# Reading an Antibody Interface on an EthD Domain Protein

## The alanine-glycine loop and its surroundings

The surface covered by this antibody Fv is small and mostly apolar. At its centre is a loop rich in alanine and glycine. Beside it lie a greasy patch with a lysine at its edge and, on another side, a loop carrying a glutamate. The target is an EthD domain-containing protein from leotiomyceta. Nothing here was measured at the bench: the structures and the effects on binding are all computed predictions.

Target sequence: MATLLTLLYPIPAAGAATFDVDYYLNKHIPLARDAWSKYGLTKWSVVKLSPDTGYALQTIMFWDSPQSLGKAMQEAGAEVMGDLKNFSTEKPVVIQGVIAAGNMD

Starting binder, VH and VL: VH: QVQLLESGGKLVKPGGSLRLSCAASGFTFSNNLMIWIRQAPGKGLEWISYIDKSSDIIIYADSLMGRFTISRDNAKNSLYLQMNSLRTEDTAVYYCARLDRDEDRYTGRITIDTHWGQGTLVTVSS VL: DIVMTQSPLSLPVTPGEPASISCRSSQSLLYRDGNTYLEWYLQKPGQSPQLLIYLASNRASGVPDRFSGSGSGTDFTLKISRVEAEDAGVYYCMQLNKPPLTFGGGTKVEIK

Structure prediction before any mutation:
Amino acid sequence: MATLLTLLYPIPAAGAATFDVDYYLNKHIPLARDAWSKYGLTKWSVVKLSPDTGYALQTIMFWDSPQSLGKAMQEAGAEVMGDLKNFSTEKPVVIQGVIAAGNMD
Amino acid sequence: QVQLLESGGKLVKPGGSLRLSCAASGFTFSNNLMIWIRQAPGKGLEWISYIDKSSDIIIYADSLMGRFTISRDNAKNSLYLQMNSLRTEDTAVYYCARLDRDEDRYTGRITIDTHWGQGTLVTVSS
Amino acid sequence: DIVMTQSPLSLPVTPGEPASISCRSSQSLLYRDGNTYLEWYLQKPGQSPQLLIYLASNRASGVPDRFSGSGSGTDFTLKISRVEAEDAGVYYCMQLNKPPLTFGGGTKVEIK
């Protein structure tokens, strides 16, 4: 069953280090794509969110299965998660689930 | 030395529009979060908006009801505030401010410096 | 929104005496990085606000050591150990923790 991973990055405190959007898009996303594509990451998108949501950025990642996501995190998660300090002081809210319905049945 | 110079404040009629500018010097403007604050005559301080260094995060006070737009031009070291549908309660001195965060690589100590300009007066009156 | 409440509204002081100004936030200002993003400002008559204290307790560059900030969570205090004539003006607290950025209502310090 295809699995969706959603990451939501909160708006940082004005006094804290800012979210580096350019690094995220041009360095972090390629790192994650290269590390995880062989473990079943199929597609992804990054959304700049409306400020009234309380979040700055949303990343959506599609995986072949929950097992594929689990293996990707086990085998390459440390490399990808270790890069967080280079673009954000905020840890994302991480939400995952199996796709129950869509326009691909 | 850090300098912020607001300009563009003048007398305007209700319903009018006005664009304020803030010229920055003495620091690397493109590295800093920039803020607009206002102070009505004889009143306290009210935050209006801020914009991060790359214009990716822009936040407004709810009281503005979408009438104001913050922007920046990092090539010109300039911050702007476009004000539309002006009301008499928008009469205030408008300040720009620069928030600078620095971390000492040896000690890990954080320094924050929030530097304000001298302000520009906007008067909204018939 | 985080509401910042200052007291007193007006503080007449005799030169040489201590002064204490209170600021309370409606939510904790302890941010997840371990920092408390609270600032104190002095606005002297006819001037723009000038930063006195950042991160609740750190004096800004050039601020005399008679000024000190303390507190954590929701309760914060600015103290002046011996008030001087040049300390007259309106003091504001401000939080940088969460937008919208908010100020206290101000405390007018008057020299008797």

Residues are numbered sequentially along each chain. In the starting model, VL Tyr37, VL Leu96 and VH Leu99 sat against the central target loop around Ala14 and Gly15. The side chain of VH Arg101 hydrogen-bonded to the backbone of target Gly15 and packed on Ala16 and Ala17. VH Asp56 formed a salt bridge with target Lys48, and VL Arg32 formed another with target Glu90. VH Ile57 lay on target Pro12 and Ala56.

## CDR-H1 and CDR-H3 over the central loop

Trial 1 evaluated VH Leu33Val together with VH Arg101Glu. This binder was predicted to bind far more weakly than the parent sequence, which stayed as it was. In the parent, Leu33 only grazed target Ala14, while Arg101 held the backbone of Gly15 and lay along Ala16 and Ala17. Neither new side chain could be placed reliably in the model, so their contacts cannot be read. One likely factor is the reversal of charge at position 101, which removed the arginine that made the hydrogen bond. The two changes were not separated.

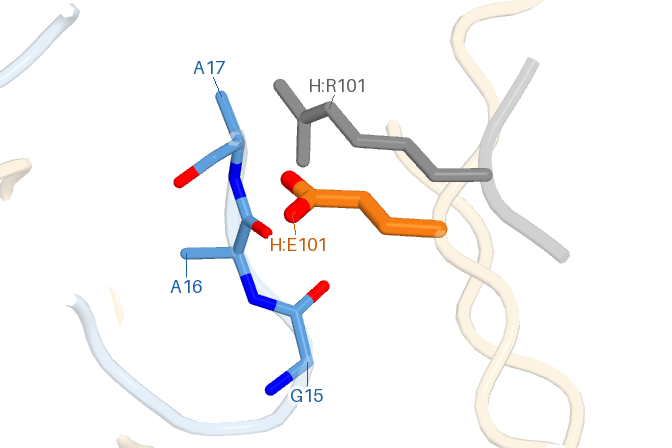
Close-up of VH Arg101Glu near target Gly15, Ala16 and Ala17, with the old side chain in gray, the new one in orange and the target's residues in blue. Only one of the repeated predictions is pictured each time, with dashes for its possible hydrogen bonds; only those that persist from model to model count as bonds in the text.

## CDR-H2 and CDR-L1 at the edges

In trial 2, VH Asp56Leu combined with VL Arg32Ser was predicted to be favorable for binding, and both changes were carried into the parent sequence. Asp56 had packed on target Val21 and paired with Lys48. Leu56 gave up that salt bridge and lay instead across Phe19, Lys48, Ala56 and Leu57. On the light chain, Ser32 only brushed target Glu90, where Arg32 had made a salt bridge. VL Leu96 also gained packing on Gly15. The improvement may reflect a better match between leucine and the apolar patch, but the pair was tested together, so neither change can claim it.

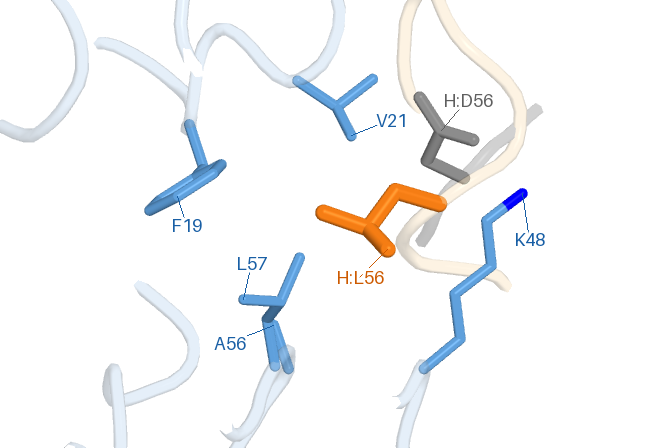
Close-up of VH Asp56Leu with target Phe19, Val21, Lys48, Ala56 and Leu57.

In trial 3, the variant VH Leu56Phe was annotated as affinity-enhancing by prediction, and Phe56 entered the parent sequence. The phenylalanine kept the leucine's contacts with target Phe19, Lys48, Ala56 and Leu57 and added packing on Val21. The backbone of residue 56 also formed a hydrogen bond with Lys48. This was a single change, so the predicted gain belongs to it. The larger aromatic side chain probably covers more of the apolar patch.

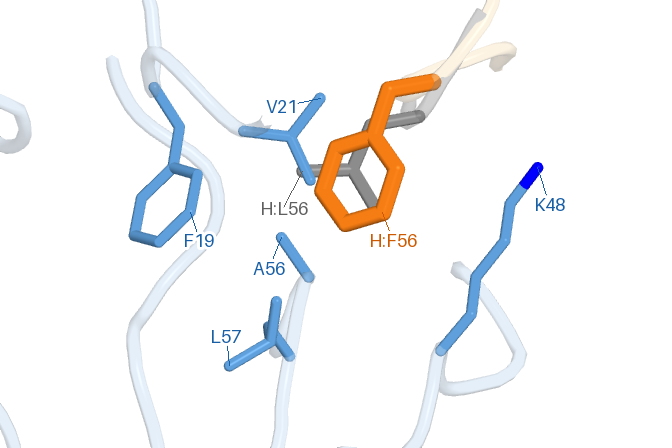
Close-up of VH Leu56Phe with target Phe19, Val21, Lys48, Ala56 and Leu57.

## CDR-H3, CDR-L3 and CDR-H1 around Ala14 and Gly15

Trial 4 evaluated VH Leu99Ile with VL Leu96Asp. This binder was predicted to bind far more weakly than the parent sequence, and neither change was kept. Ile99 still packed on target Ala14 but lost Gly15. Asp96 kept its backbone-to-backbone hydrogen bond with Ala14 and its packing there. It exchanged packing on Gly15 for a side-chain hydrogen bond to that residue's backbone, and VL Tyr31 gained contact with Pro12. These contacts alone do not account for so large a drop. A cost for placing a negative charge against an apolar loop is one possibility.

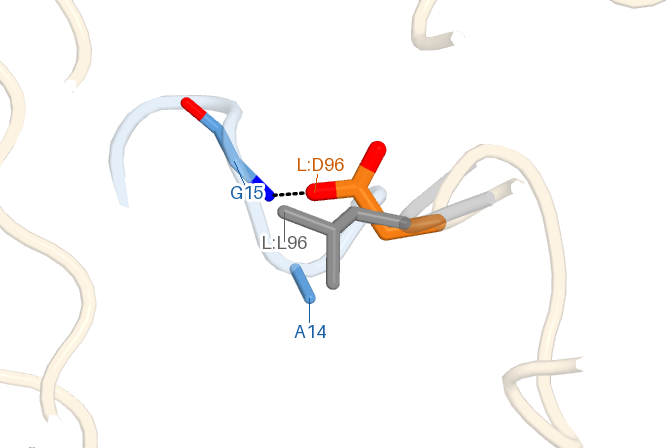
Close-up of VL Leu96Asp with target Ala14 and Gly15.

In trial 5, VH Leu33Arg combined with VH Arg101Lys was predicted to be strongly unfavorable for binding, and the parent sequence was retained. Arg33 replaced leucine's packing on target Ala14 with side-chain hydrogen bonds to the backbone of Ala13, Ala14 and Ala16, and it packed on Thr18. Lys101 kept no lasting contact with the target, although it carries the same charge as arginine. VH Ile57 lost Pro12, and VH Leu99 lost Ala14. The new polar contacts perhaps did not repay the lost apolar packing and the missing Arg101 contacts. The share of each change is unknown.

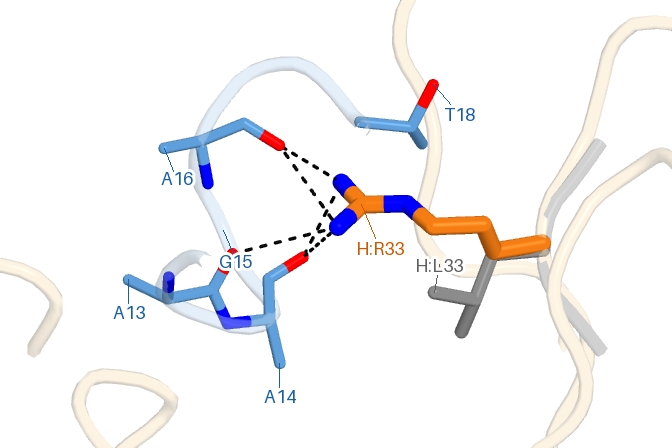
Close-up of VH Leu33Arg with target Ala13, Ala14, Gly15, Ala16 and Thr18.

In trial 6, the variant pairing VH Tyr50Arg with VL Tyr37Met was annotated as strongly affinity-lowering by prediction, and it was set aside. Tyr50 had packed on target Ala14. Arg50 instead hydrogen-bonded through its side chain to the backbone of Pro12, Ala14, Gly15 and Ala17. Met37 merely skimmed Ala14 and Ala16, where Tyr37 had packed on Ala13, Gly15 and Ala16. VH Arg101 lost its hydrogen bond to Gly15 and its packing on Ala17, and VL Ser32 lost a hydrogen bond to Glu90 that the parent model had contained. A second positive charge near Arg101 may have disturbed it, though the two changes cannot be separated.

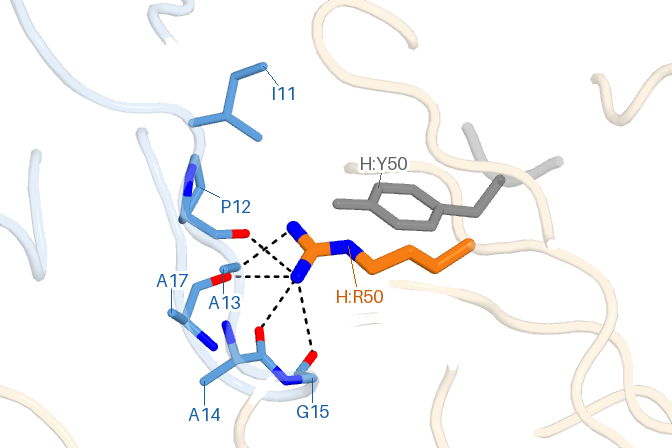
Close-up of VH Tyr50Arg with target Ile11, Pro12, Ala13, Ala14, Gly15 and Ala17.

Trial 7 evaluated VH Arg101Leu with VL Asn97Phe. This binder was predicted to bind far more weakly than the parent sequence, which did not change. Leu101 packed only on target Ala16, losing Ala17 and the hydrogen bond to the backbone of Gly15. Phe97 did little more than graze Ala13 and Ala14, much as Asn97 had grazed Ala13. VH Leu99 also lost its packing on Ala14. A likely contributor is that leucine's side chain cannot form hydrogen bonds, but the effect of Asn97Phe was not isolated.

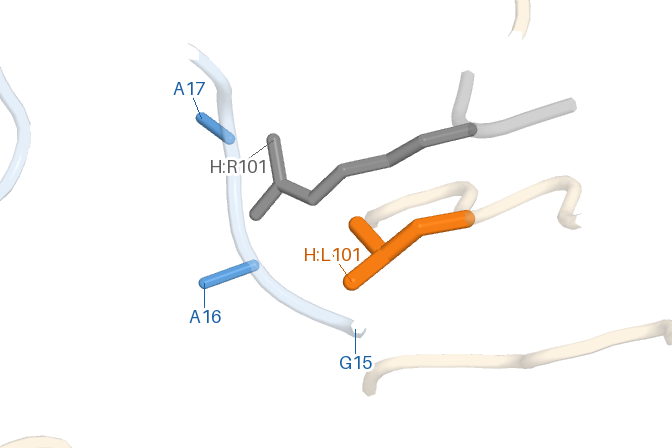
Close-up of VH Arg101Leu with target Gly15, Ala16 and Ala17.

In trial 8, VH Leu33Phe combined with VH Leu99Lys was predicted to be strongly unfavorable for binding, and neither change was adopted. Phe33 kept packing on target Ala14 and added Thr18. Lys99, however, had only glancing contact with Ala14 and Gly15, where Leu99 had packed firmly. VH Ile59 gained Pro51 and VL Tyr31 gained Pro12, while VL Leu96 lost Gly15. The charged lysine was probably a poor substitute for leucine against this apolar surface, although Leu33Phe may also have played a part.

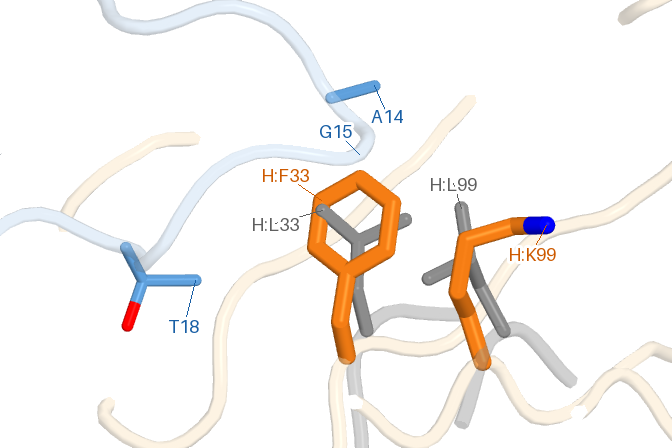
Close-up of VH Leu99Lys and VH Leu33Phe with target Ala14, Gly15 and Thr18.

## CDR-H2 on the apolar patch, with CDR-L1 and CDR-L3

In trial 9, the variant VH Ser55Thr with VH Phe56Tyr was annotated as strongly affinity-lowering by prediction, and Ser55 and Phe56 remained. Residue 55 touched target Lys48 only lightly before and after. Tyr56 kept its packing on Val21 and its backbone hydrogen bond to Lys48, but lost packing on Phe19, Lys48, Ala56 and Leu57. The added hydroxyl may suit this apolar patch poorly. The contacts point towards position 56, but the trial did not test it alone.

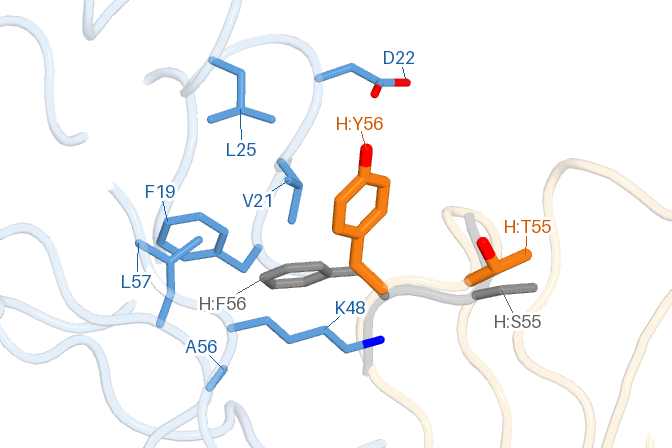
Close-up of VH Phe56Tyr and VH Ser55Thr with target Phe19, Val21, Asp22, Leu25, Lys48, Ala56 and Leu57.

Trial 10 evaluated VH Ile57Val with VL Tyr37Trp. This binder was predicted to bind more weakly than the parent sequence, so neither change was carried forward. Ile57 had packed on target Pro12 and Ala56, whereas Val57 only brushed Ile11 and Ala56. Trp37 reproduced tyrosine's packing on Ala13, Gly15 and Ala16, yet VL Leu96 lost Gly15. Valine's smaller side chain may fill the space beside Pro12 less well. The contribution of tryptophan remains open.

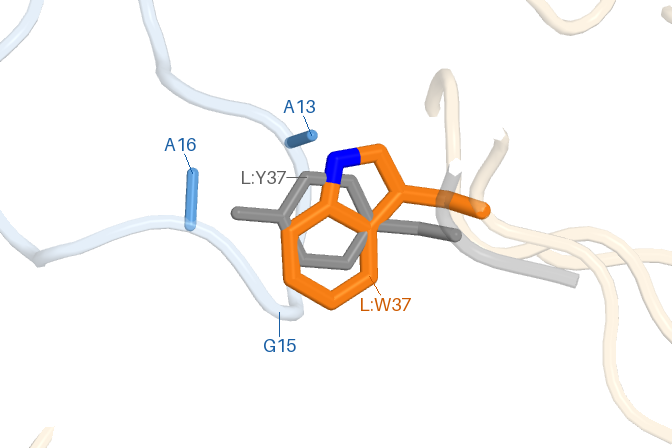
Close-up of VL Tyr37Trp with target Ala13, Gly15 and Ala16.

In trial 11, VL Leu96Ile was predicted to be neutral for binding, and the parent sequence kept Leu96. Ile96 retained the backbone-to-backbone hydrogen bond with target Ala14 but lost its packing on Ala14 and Gly15. VL Tyr31 gained Pro12, while VH Arg101 lost Ala17. The retained backbone bond and isoleucine's similar size and apolar character may explain why the change was tolerated.

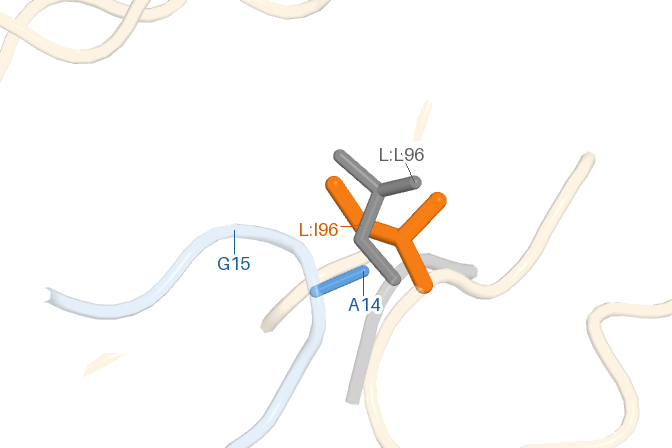
Close-up of VL Leu96Ile with target Ala14 and Gly15.

In trial 12, the variant VH Phe56His with VL Tyr37Trp was annotated as strongly affinity-lowering by prediction, and the parent sequence stood. His56 packed on target Val21 and Lys48 and formed side-chain hydrogen bonds with Asp22 and Lys48. It lost Phe19, Ala56 and Leu57, along with the backbone hydrogen bond to Lys48. Trp37 again matched tyrosine's contacts. VL Tyr31 gained Pro12 and VL Pro99 gained Ile11, but VH Ile57 lost Pro12 and VL Leu96 lost Gly15. Polar histidine was probably a weaker match for the apolar patch, with some doubt left by the second change.

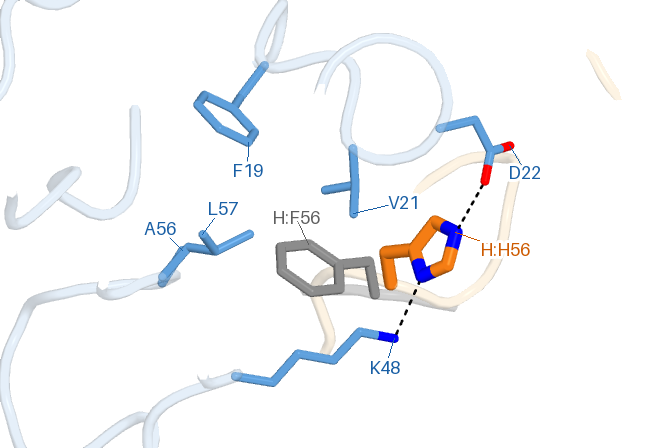
Close-up of VH Phe56His with target Phe19, Val21, Asp22, Lys48, Ala56 and Leu57.

## CDR-H2 and CDR-H3 together, and Tyr37 of CDR-L1

Trial 13 evaluated VH Phe56Leu with VH Arg101Phe. This binder was predicted to bind far more weakly than the parent sequence, and both changes were dropped. Leu56 kept all of phenylalanine's packing but lost the backbone hydrogen bond to target Lys48. Phe101 packed on Gly15 and Ala16 without arginine's hydrogen bond or its contact with Ala17. VH Leu99 lost Ala14, and VL Leu96 lost Gly15. Leu56 had already served in an earlier parent that was only plainly weaker than its Phe56 successor, so the larger drop here suggests, without proving, that losing Arg101 also mattered.

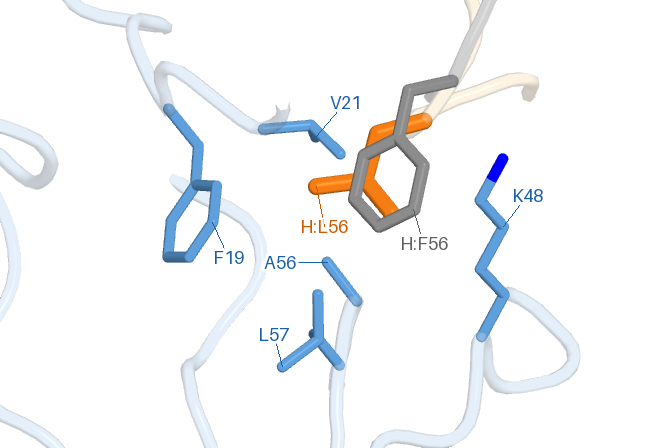
Close-up of VH Phe56Leu with target Phe19, Val21, Lys48, Ala56 and Leu57.

In trial 14, VH Phe56Asp combined with VH Ile57Leu was predicted to be strongly unfavorable for binding, and the parent sequence was unchanged. Asp56 restored the salt bridge with target Lys48 and kept Val21, but lost Phe19, Ala56 and Leu57. Leu57 packed on Ile11 instead of Pro12 and Ala56. VH Ile59 gained Pro51, VL Tyr31 gained Pro12 and VL Pro99 gained Ile11, while VL Leu96 lost Gly15. The salt bridge perhaps could not offset a charged group replacing an aromatic one on an apolar patch. Ile57Leu may have added to the loss.

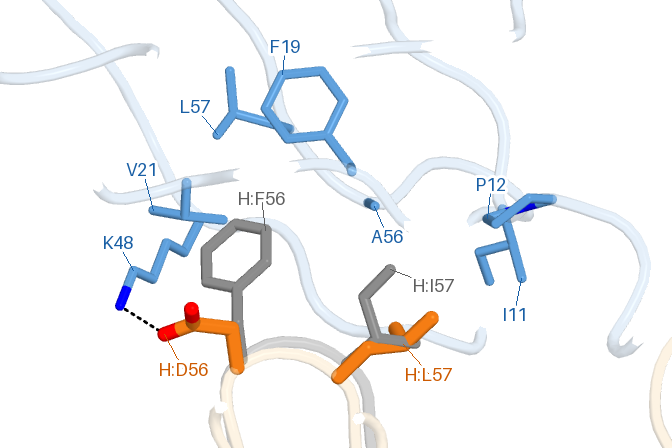
Close-up of VH Phe56Asp and VH Ile57Leu with target Ile11, Pro12, Phe19, Val21, Lys48, Ala56 and Leu57.

In trial 15, the variant VL Tyr37Arg was annotated as strongly affinity-lowering by prediction, and Tyr37 stayed. Arg37 still packed on target Ala13 and Ala16 but lost Gly15. VH Tyr50 lost Ala14, and VL Leu96 lost Gly15. As a single change, it shows that the predicted loss came from position 37. A positive charge is probably less suited than an aromatic ring to this apolar loop.

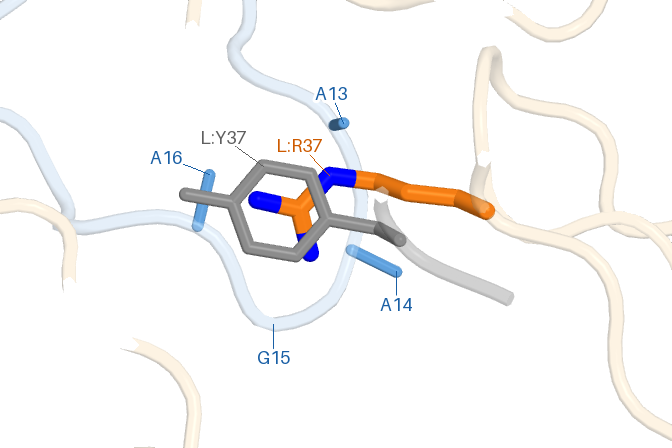
Close-up of VL Tyr37Arg with target Ala13, Ala14, Gly15 and Ala16.

Trial 16 evaluated VH Phe56Asp with VH Leu99Trp. This binder was predicted to bind far more weakly than the parent sequence, and neither change was retained. Asp56 once more paired with target Lys48 and packed on Val21, at the expense of Phe19, Ala56 and Leu57. Trp99 kept Gly15 but lost Ala14. VH Ile59 gained Pro51 and VL Tyr31 gained Pro12, while VH Arg101 lost Ala17 and VL Leu96 lost Gly15. Reduced apolar contact at position 56 is a likely factor, but the share due to the bulkier tryptophan is unknown.

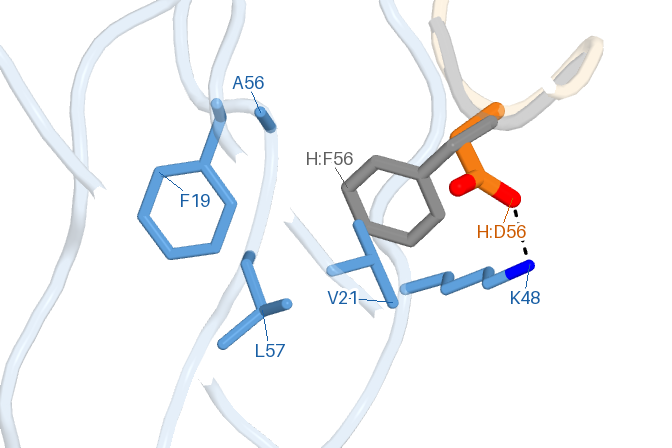
Close-up of VH Phe56Asp with target Phe19, Val21, Lys48, Ala56 and Leu57.

The best design overall was therefore the parent sequence set in trial 3, which carries VH Phe56 and VL Ser32. It was predicted to bind far more strongly than the starting binder.

Final binder, VH and VL: VH: QVQLLESGGKLVKPGGSLRLSCAASGFTFSNNLMIWIRQAPGKGLEWISYIDKSSFIIIYADSLMGRFTISRDNAKNSLYLQMNSLRTEDTAVYYCARLDRDEDRYTGRITIDTHWGQGTLVTVSS VL: DIVMTQSPLSLPVTPGEPASISCRSSQSLLYSDGNTYLEWYLQKPGQSPQLLIYLASNRASGVPDRFSGSGSGTDFTLKISRVEAEDAGVYYCMQLNKPPLTFGGGTKVEIK

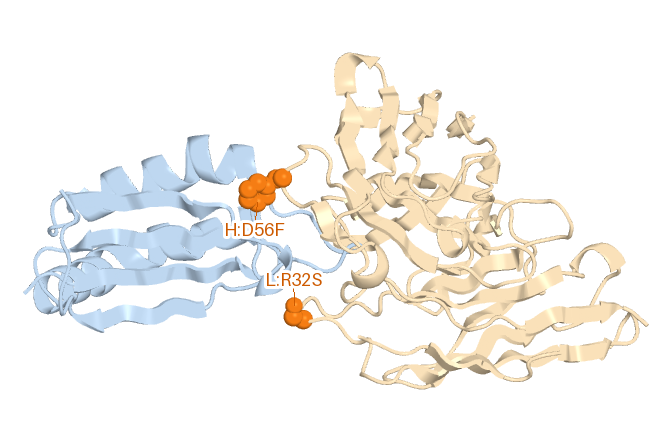
The whole final complex, with the target in pale blue, the binder in pale orange and the side chains that differ from the start as orange spheres.

## What this target wants from a binder

The predictions favor a large apolar side chain at VH position 56, set against target Phe19, Val21, Ala56 and Leu57 beside Lys48. Phenylalanine outranked leucine in a direct comparison. Tyrosine, histidine and aspartate all accompanied large predicted losses, though always with a second change. A salt bridge to Lys48 did not rescue the aspartate variants.

At VL position 37, the predictions favor an aromatic residue facing Ala13, Gly15 and Ala16. Arginine was strongly unfavorable on its own. Tryptophan preserved the contacts but was never tested alone, and methionine was tried only beside another change.

VH Arg101 appears valuable for its side-chain hydrogen bond to the backbone of Gly15 and its packing on Ala16 and Ala17. Glutamate, lysine, leucine and phenylalanine all fared much worse, each in a pair. VH Leu99 seems best left as leucine, since isoleucine, lysine and tryptophan each lost part of its contact with Ala14 and Gly15, with the same caution about pairing. VH Leu33, Tyr50 and Ile57 also have support as they stand, but no trial isolated them.

VL position 96 accepts leucine or isoleucine, both of which keep the backbone hydrogen bond to Ala14. Aspartate there is a risk, though it was tested only alongside another change. Serine at VL position 32 is compatible with the best design, but its own effect is unresolved.

Overall, the predictions favor apolar and aromatic side chains over the alanine-glycine loop and the neighbouring patch, with Arg101 as the polar exception. They advise against trading that packing for new charges, even when those charges find partners.